User: An arginine on one of the target's loops stands out at this site, meeting both aromatic and acidic side chains of an 89-residue minibinder. The target is a Helicobacter protein containing a bacterial toxin 50 domain, possibly shown here only in part.

Target: MENKYGLKTSNQLNKAGYKGIGSNSNVYWARDSKQIKEIWDDITEGAEILEDRINPKTGERIAMRKLSDGTILRLRKTSRTGGSAIDIGRKKPNNVIHNKAKEDGDW

Starting binder: QLKIGGFTKSELESYLDLFKGDMKGEMKAFLKKQYYMSDEDADDFYDYAYDKAEKLEKALKKNDDEKIMAVLDASPALGDFFDYIAAQQ

Predicted complex (target, then binder):
């Protein structure tokens, strides 16, 4: 999934010399919030729509989808460290796609 | 006081202390409801989240803001759970 979009992990970027990004192997970086939404629309095509969840602090609605293999996907307009994100529950740990622009979602 | 991921370092220390107590049942219920996890997946995820909580504790002791952010980037559920237990107080 992540390979389709050419995304790099924090670990890969850190090894390439990018500082301040950490070394997590489960955190991927899209370019901006537009790409977050593009990836979301693509990976959730035909997915089961689950009831939205609510961010317990901000009240933000979080879109939820379930893939045919049982993967749970979450689309967030904001994240604790800035910008929109996608949570991917395919394996443990969950993969997370943040965006480098730290841009919140406008959807 | 400066915040990281919506928390002060003092808040993170307090929530870590609570979490590392007896919070498995509470976190599993949160994961099942908020993340649509099965009981088995929530159990496995709790073990992973506990490992991340220990990494967060180490980063706090070293006053390493970049590592604190990195844990919060990698485990949004841990931060969301801290918000959840804060609302219970």
């Amino acid at each position: 999934m992540e390979n389709k979009y050419g995304l790099k992990t924090s670990n890969q970027l850190n090894k390439a010399g990018y500082k301040g990004i950490g070394s997590n192997s489960n955190v991927y970086w899209a370019r901006d919030s537009k790409q977050i939404k593009e990836i979301w629309d693509d990976i959730t095509e035909g997915a089961e729509i689950l009831e939205d969840r609510i961010n317990p602090k901000t009240g933000e609605r979080i879109a939820m989808r379930k893939l045919s293999d049982g993967t749970i996907l979450r689309l967030r307009k904001t994240s604790r460290t800035g910008g929109s994100a996608i949570d991917i529950g395919r394996k443990k740990p969950n993969n997370v796609i943040h965006n480098k622009a730290k841009e919140d979602g406008d959807w | 006081q400066l915040k990281i991921g919506g928390f002060t370092k003092s808040e993170l220390e307090s929530y870590l202390d609570l979490f590392k107590g007896d919070m498995k049942g509470e976190m599993k219920a949160f994961l099942k409801k908020q993340y649509y996890m099965s009981d088995e997946d929530a159990d496995d995820f709790y073990d992973y989240a506990y490992d991340k909580a220990e990494k967060l504790e180490k980063a706090l002791k070293k006053n390493d803001d970049e590592k604190i952010m990195a844990v919060l980037d990698a485990s949004p559920a841990l931060g969301d759970f801290f918000d959840y237990i804060a609302a219970q107080q």

What evidence is there on substitutions in this binder?

Model: Every structure and every effect on binding comes from computational modelling of the interface, not from measurement. Each candidate is compared with the current lead, initially the starting binder.

User: What does D80I do?

Model: It is predicted to bind far worse. Binder D80, in helix 5, forms salt bridges with target R74 and R80, the loop arginine. With isoleucine, no reliable pose emerges, probably because a hydrocarbon side chain cannot balance those positive charges.

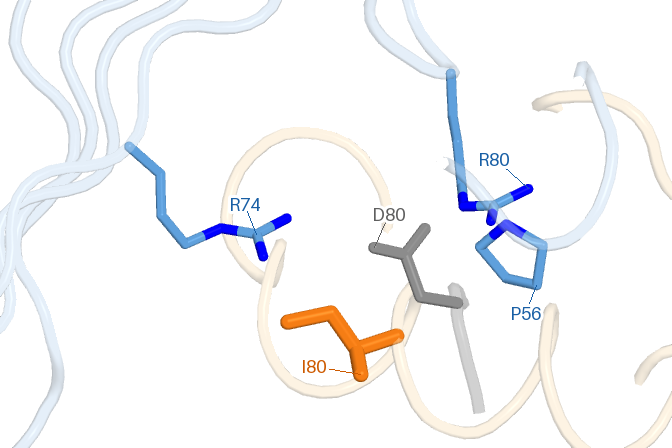
D80I is laid onto the earlier pose near target P56, R74 and R80, with the old side chain gray, the new one orange and target residues blue. Throughout, dashed lines are the polar contacts of just the one model drawn; the description keeps to bonds found in a majority of the models.

User: And D73K with D83N?

Model: The pair is predicted to destabilize the complex severely, leaving its arrangement uncertain. Binder D73, in helix 4, hydrogen-bonds to target T81, while D83, in helix 5, pairs with target R80. Losing acids beside a basic surface may be costly, but the two effects cannot be separated.

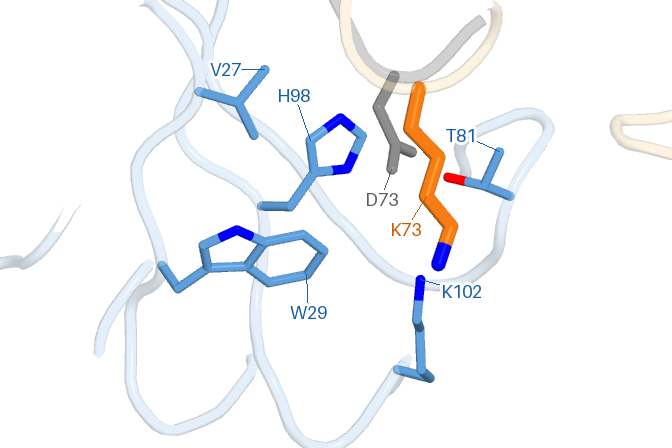
D73K is overlaid on the earlier pose beside target V27, W29, T81, H98 and K102.

User: What about A74E in helix 4?

Model: This is a poorer predicted binder. Like alanine, glutamate rests against target N24 and makes a backbone hydrogen bond to target N26, so the contacts do not explain the decline.

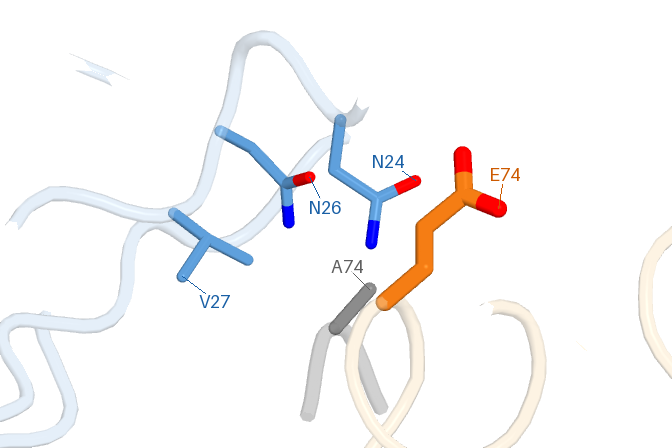
A74E is shown with target N24, N26 and V27.

User: How does D83W fare?

Model: It is computed to be unfavorable. Tryptophan lies against target N55, K57 and R80 but gives up aspartate's salt bridge to R80. Its bulk may suit this polar patch poorly.

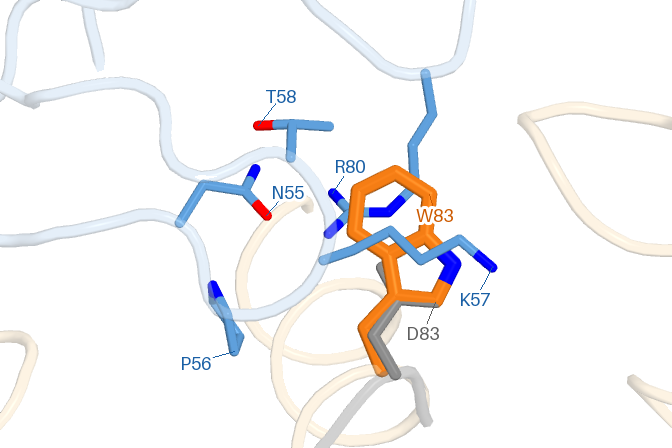
D83W appears with target N55, P56, K57, T58 and R80.

User: What happens with K33A in helix 2?

Model: Predicted binding is about the same. This position hydrogen-bonds to target R53 through its backbone, which alanine does too, although binder Q34 loses its bond to the backbone of target I54.

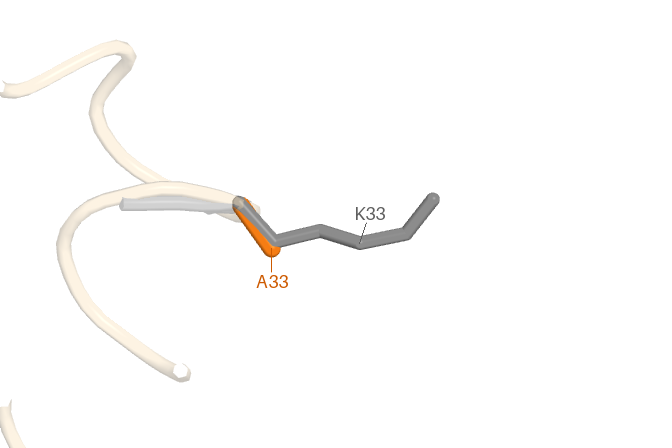
K33A is shown, with no target residue near enough to draw.

User: And A74R?

Model: It is predicted to diminish binding greatly. Arginine hydrogen-bonds to target N24, but the backbone bonds from this position to target N26 and from binder D73 to target H98 disappear. Since long side chains of either charge do poorly, space may be limited here.

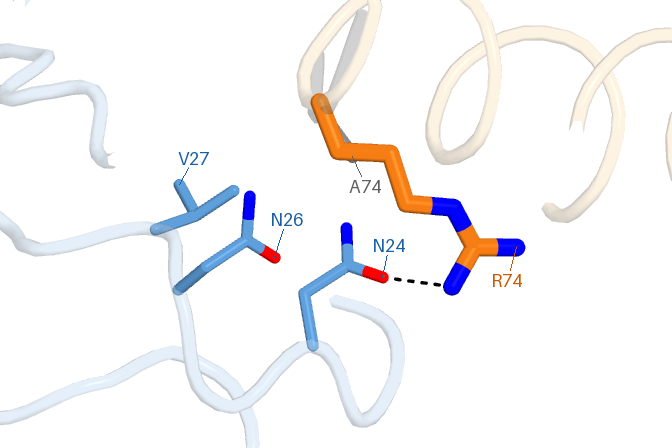
A74R is drawn beside target N24, N26 and V27.

User: What about L16A with F45N?

Model: This candidate is predicted to bind better and becomes the current lead. Position 16, in helix 1, has no lasting target contact either way. In helix 3, F45 rests on target N94, whereas asparagine only grazes target R90, K91 and N94. Binder D73 gains contact with target V27, and binder F7 leaves target R80. A polar residue may suit that charged loop, but neither substitution is tested alone.

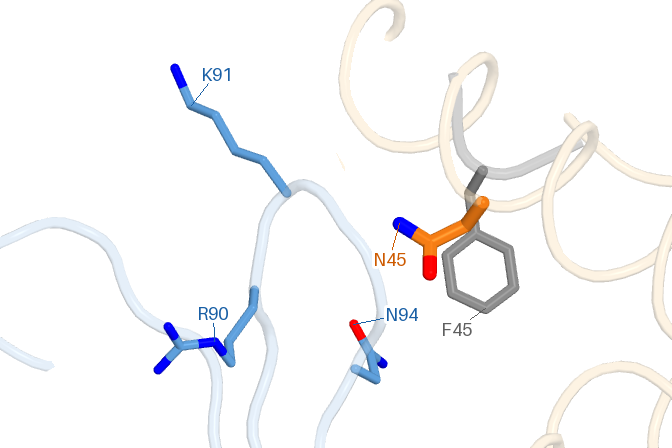
F45N is shown with target R90, K91 and N94.

User: What does Y48W do in helix 3?

Model: It leaves predicted binding essentially unchanged. Tyrosine hydrogen-bonds to target N26 and lies against target P93. Tryptophan touches both without that bond, and binder D73's backbone bond to target H98 is lost. The current lead keeps tyrosine.

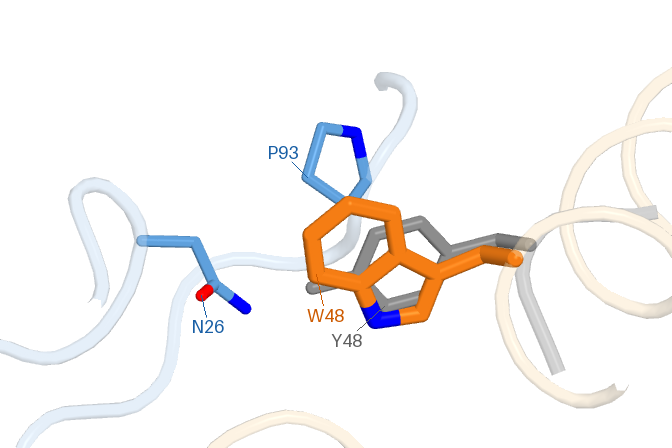
Y48W appears beside target N26 and P93.

User: And S38T?

Model: It is computed to be neutral. Neither serine nor threonine at this binder loop position stays in contact with the target.

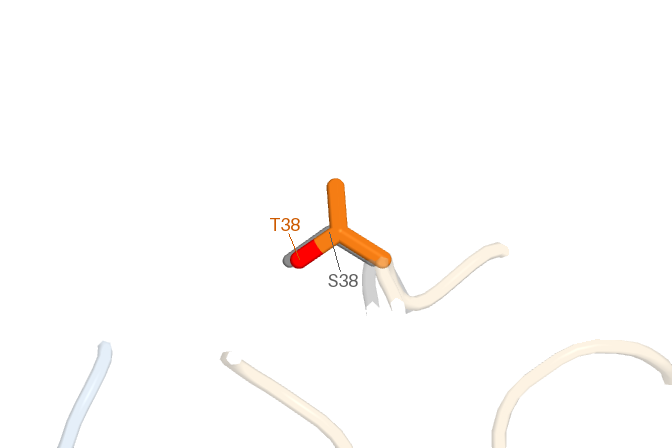
S38T is shown, with no target residue within drawing range.

User: How about L72E with A74M, both in helix 4?

Model: The result is a much poorer predicted binder, without a dependable pose. In the current lead, L72 leans on target R80 and A74 on target N24. Methionine fits the pattern of long side chains faring badly at 74, though losing the leucine may also matter.

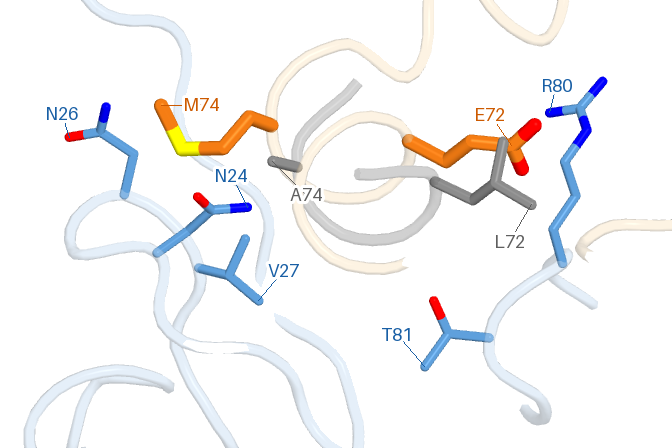
A74M and L72E are shown with target N24, N26, V27, R80 and T81.

User: What comes of Y48F with D83M?

Model: Predicted binding hardly moves. Phenylalanine stays on target P93 but cannot hydrogen-bond to target N26. Methionine touches target K57 and R80 without the salt bridges that aspartate makes to both. Binder N45 gains a bond to the backbone of target N94, while binder G6 loses its bond to target K57. An acid at 83 therefore seems dispensable in this combination.

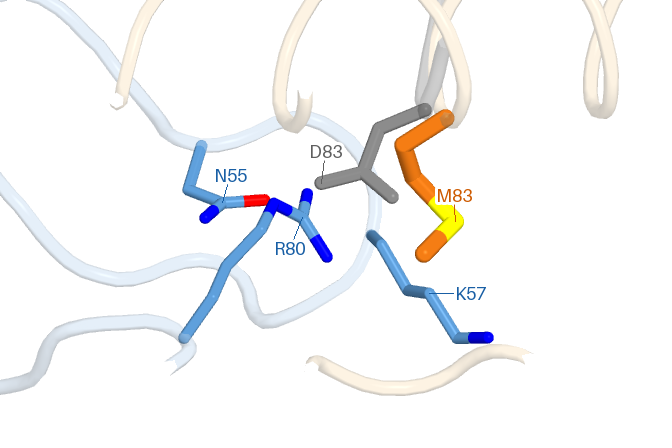
D83M is drawn with target N55, K57 and R80.

User: And D80E?

Model: It is predicted to boost binding, and this candidate becomes the current lead. Glutamate keeps the salt bridge to target R74 but drops the one to target R80. Binder F7 now lies against target K57 and R80, and binder Y35 hydrogen-bonds to target R74, although binder Q34 and P76 lose contacts with target R74 and R76, respectively. The longer acid may preserve charge pairing while letting the aromatic residues settle.

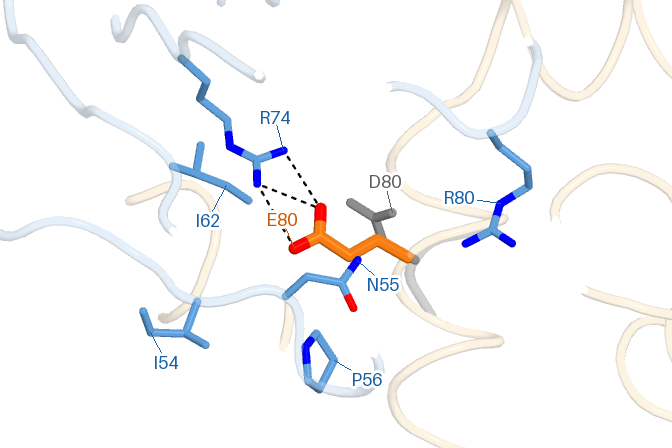
D80E appears among target I54, N55, P56, I62, R74 and R80.

User: What does Y48W do on this background?

Model: Again, predicted binding is little changed. Tryptophan keeps the contact with target P93 but loses the hydrogen bond to target N26, suggesting that the ring matters more than the hydroxyl.

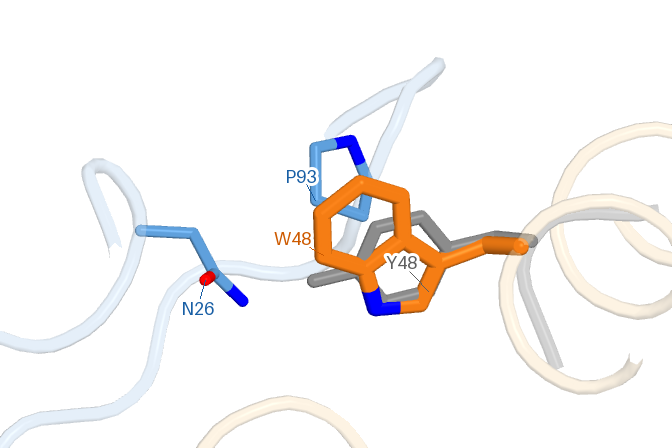
Y48W is shown near target N26 and P93.

User: What about D44S with E80D?

Model: Together they are predicted to bind worse. Serine at 44, in helix 3, touches target K92 just as aspartate does. Aspartate at 80 regains the bridge to target R80, but the F7 contacts and Y35 hydrogen bond that came with the binder's glutamate vanish.

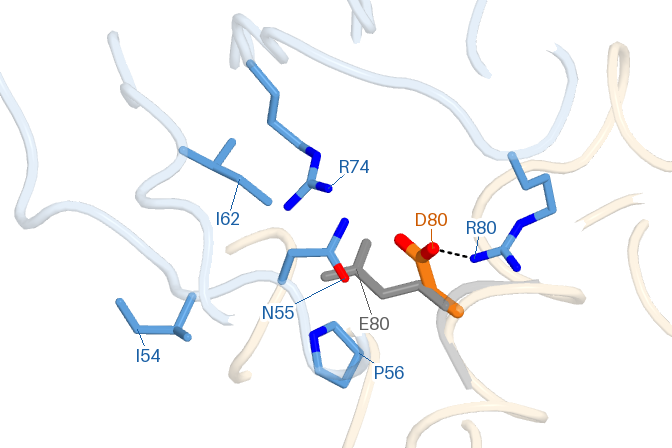
E80D is drawn among target I54, N55, P56, I62, R74 and R80.

User: And D44S alone?

Model: It has no appreciable predicted effect. Position 44 leaves target K92 and merely brushes target K91, while binder K52 gains a hydrogen bond to target N24. That points to E80D as the likely cause of the pair's decline.

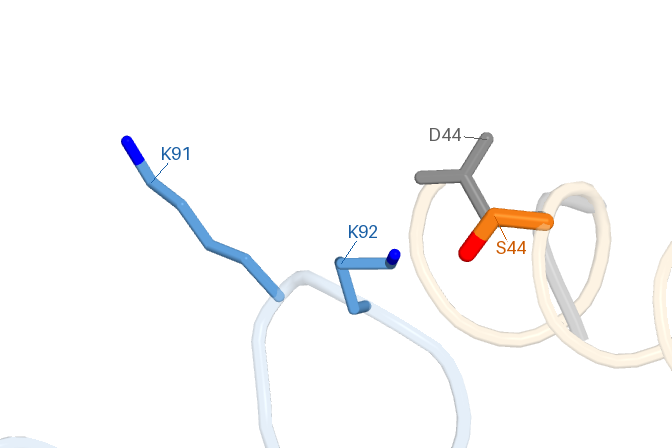
D44S appears with target K91 and K92.

User: How does Y36N fare?

Model: It is predicted to bind about as well as the current lead. In this binder loop, tyrosine covers target L50, R53, M64 and I72 and hydrogen-bonds to R53 and the target's E51 backbone. Asparagine retains only the L50 and I72 contacts and the R53 bond, while binder Y35 gains contact with target D87. The large ring appears unnecessary.

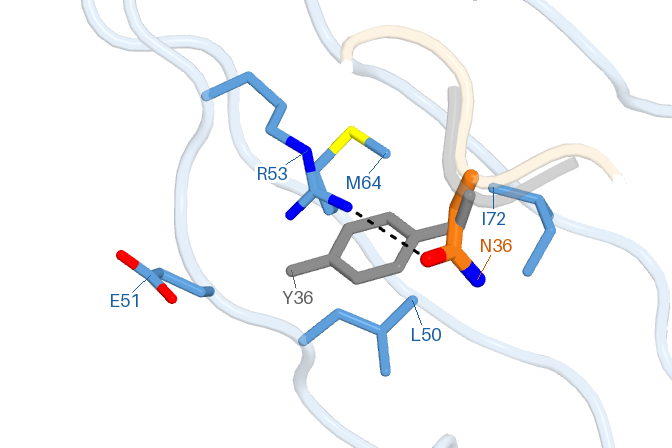
Y36N is shown with target L50, E51, R53, M64 and I72.

User: What about Y48W with S75A?

Model: The combination is computed to be neutral. Tryptophan rests on target N26 and P93 without tyrosine's hydrogen bond, and binder loop position 75 makes no persistent target contact with either side chain.

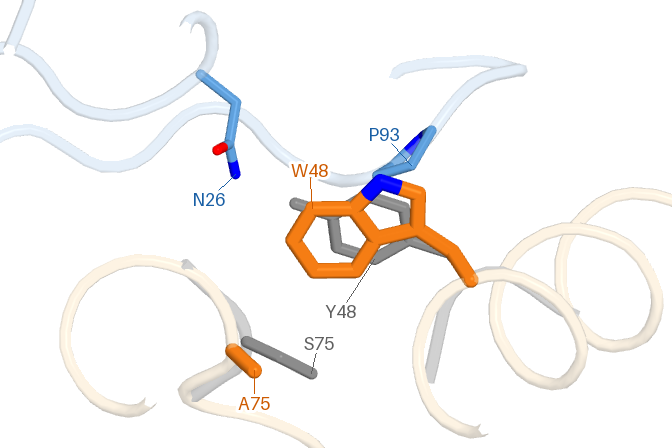
Y48W and S75A are shown, with target N26 and P93 drawn.

User: And Y35K in helix 2?

Model: It is predicted to destabilize the complex. Tyrosine lies against target R74 and hydrogen-bonds to it. Lysine still touches R74 but brings a like charge close, which probably repels. Binder F7 and Y84 also lose contact with target R80 and P56, respectively.

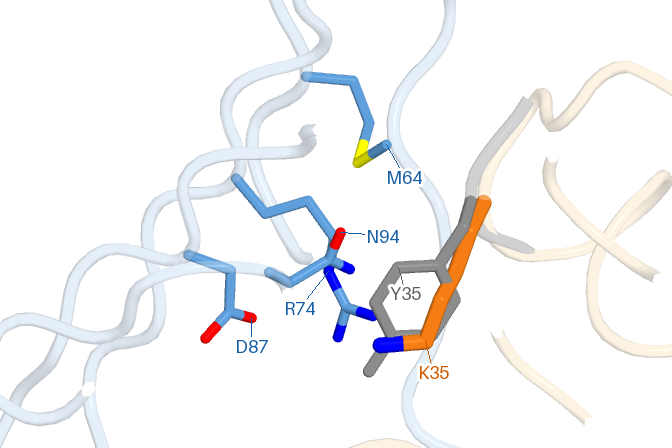
Y35K appears beside target M64, R74, D87 and N94.

User: What does G6Y with Y36D do?

Model: This candidate is a better predicted binder and becomes the current lead. In the binder's early loop, tyrosine lies against target K57 and T58, replacing glycine's backbone bond to K57. Aspartate at 36 gives up much of the old ring's coverage, but stays on target I72 and forms a salt bridge with target R53. Binder D44 also gains a salt bridge with target K92. Added packing and charge pairing are both plausible causes, and neither substitution is isolated.

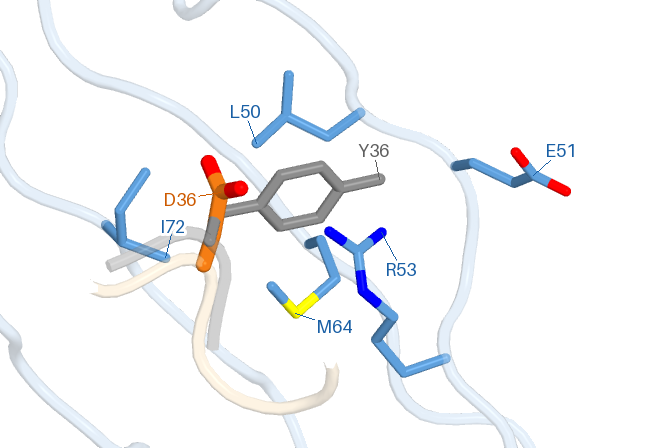
Y36D is drawn with target L50, E51, R53, M64 and I72.

User: Which design is best overall?

Model: That last candidate, which carries G6Y, L16A, Y36D, F45N and D80E. It is predicted to bind far better than the starting binder, and its interface is modelled with confidence.

Final binder: QLKIGYFTKSELESYADLFKGDMKGEMKAFLKKQYDMSDEDADDNYDYAYDKAEKLEKALKKNDDEKIMAVLDASPALGEFFDYIAAQQ

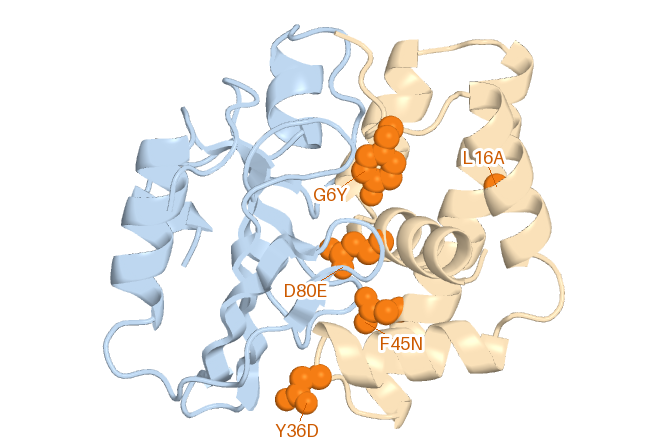
The whole final complex has the target in pale blue and the binder in pale orange, with side chains that differ from the start as orange spheres.

User: What does this target want from a binder?

Model: The predictions favor well-placed acids and aromatic rings against a surface rich in arginine and lysine. The clearest preference is an acid at binder position 80 facing target R74, with glutamate ahead of aspartate. Binder Y35 engages the same arginine, while F7 and L72 lie against target R80.

In helix 4, they favor a small alanine at 74 beside target N24 and N26. Binder D73 contacts target V27, W29, T81 and H98, though its only replacement comes in a pair. Binder Y6 on target K57, D36 against target R53 and N45 by target N94 all belong to favorable pairs, so their individual value is uncertain.

Binder position 48 accepts different aromatic rings over target P93, and 33, 38, 44 and 75 tolerate the changes tried. Position 83 pairs with target R80 as aspartate, but accepts methionine alongside Y48F. In the binder, the predictions argue against isoleucine at 80, lysine at 35, tryptophan at 83, long side chains at 74, and D73K combined with D83N.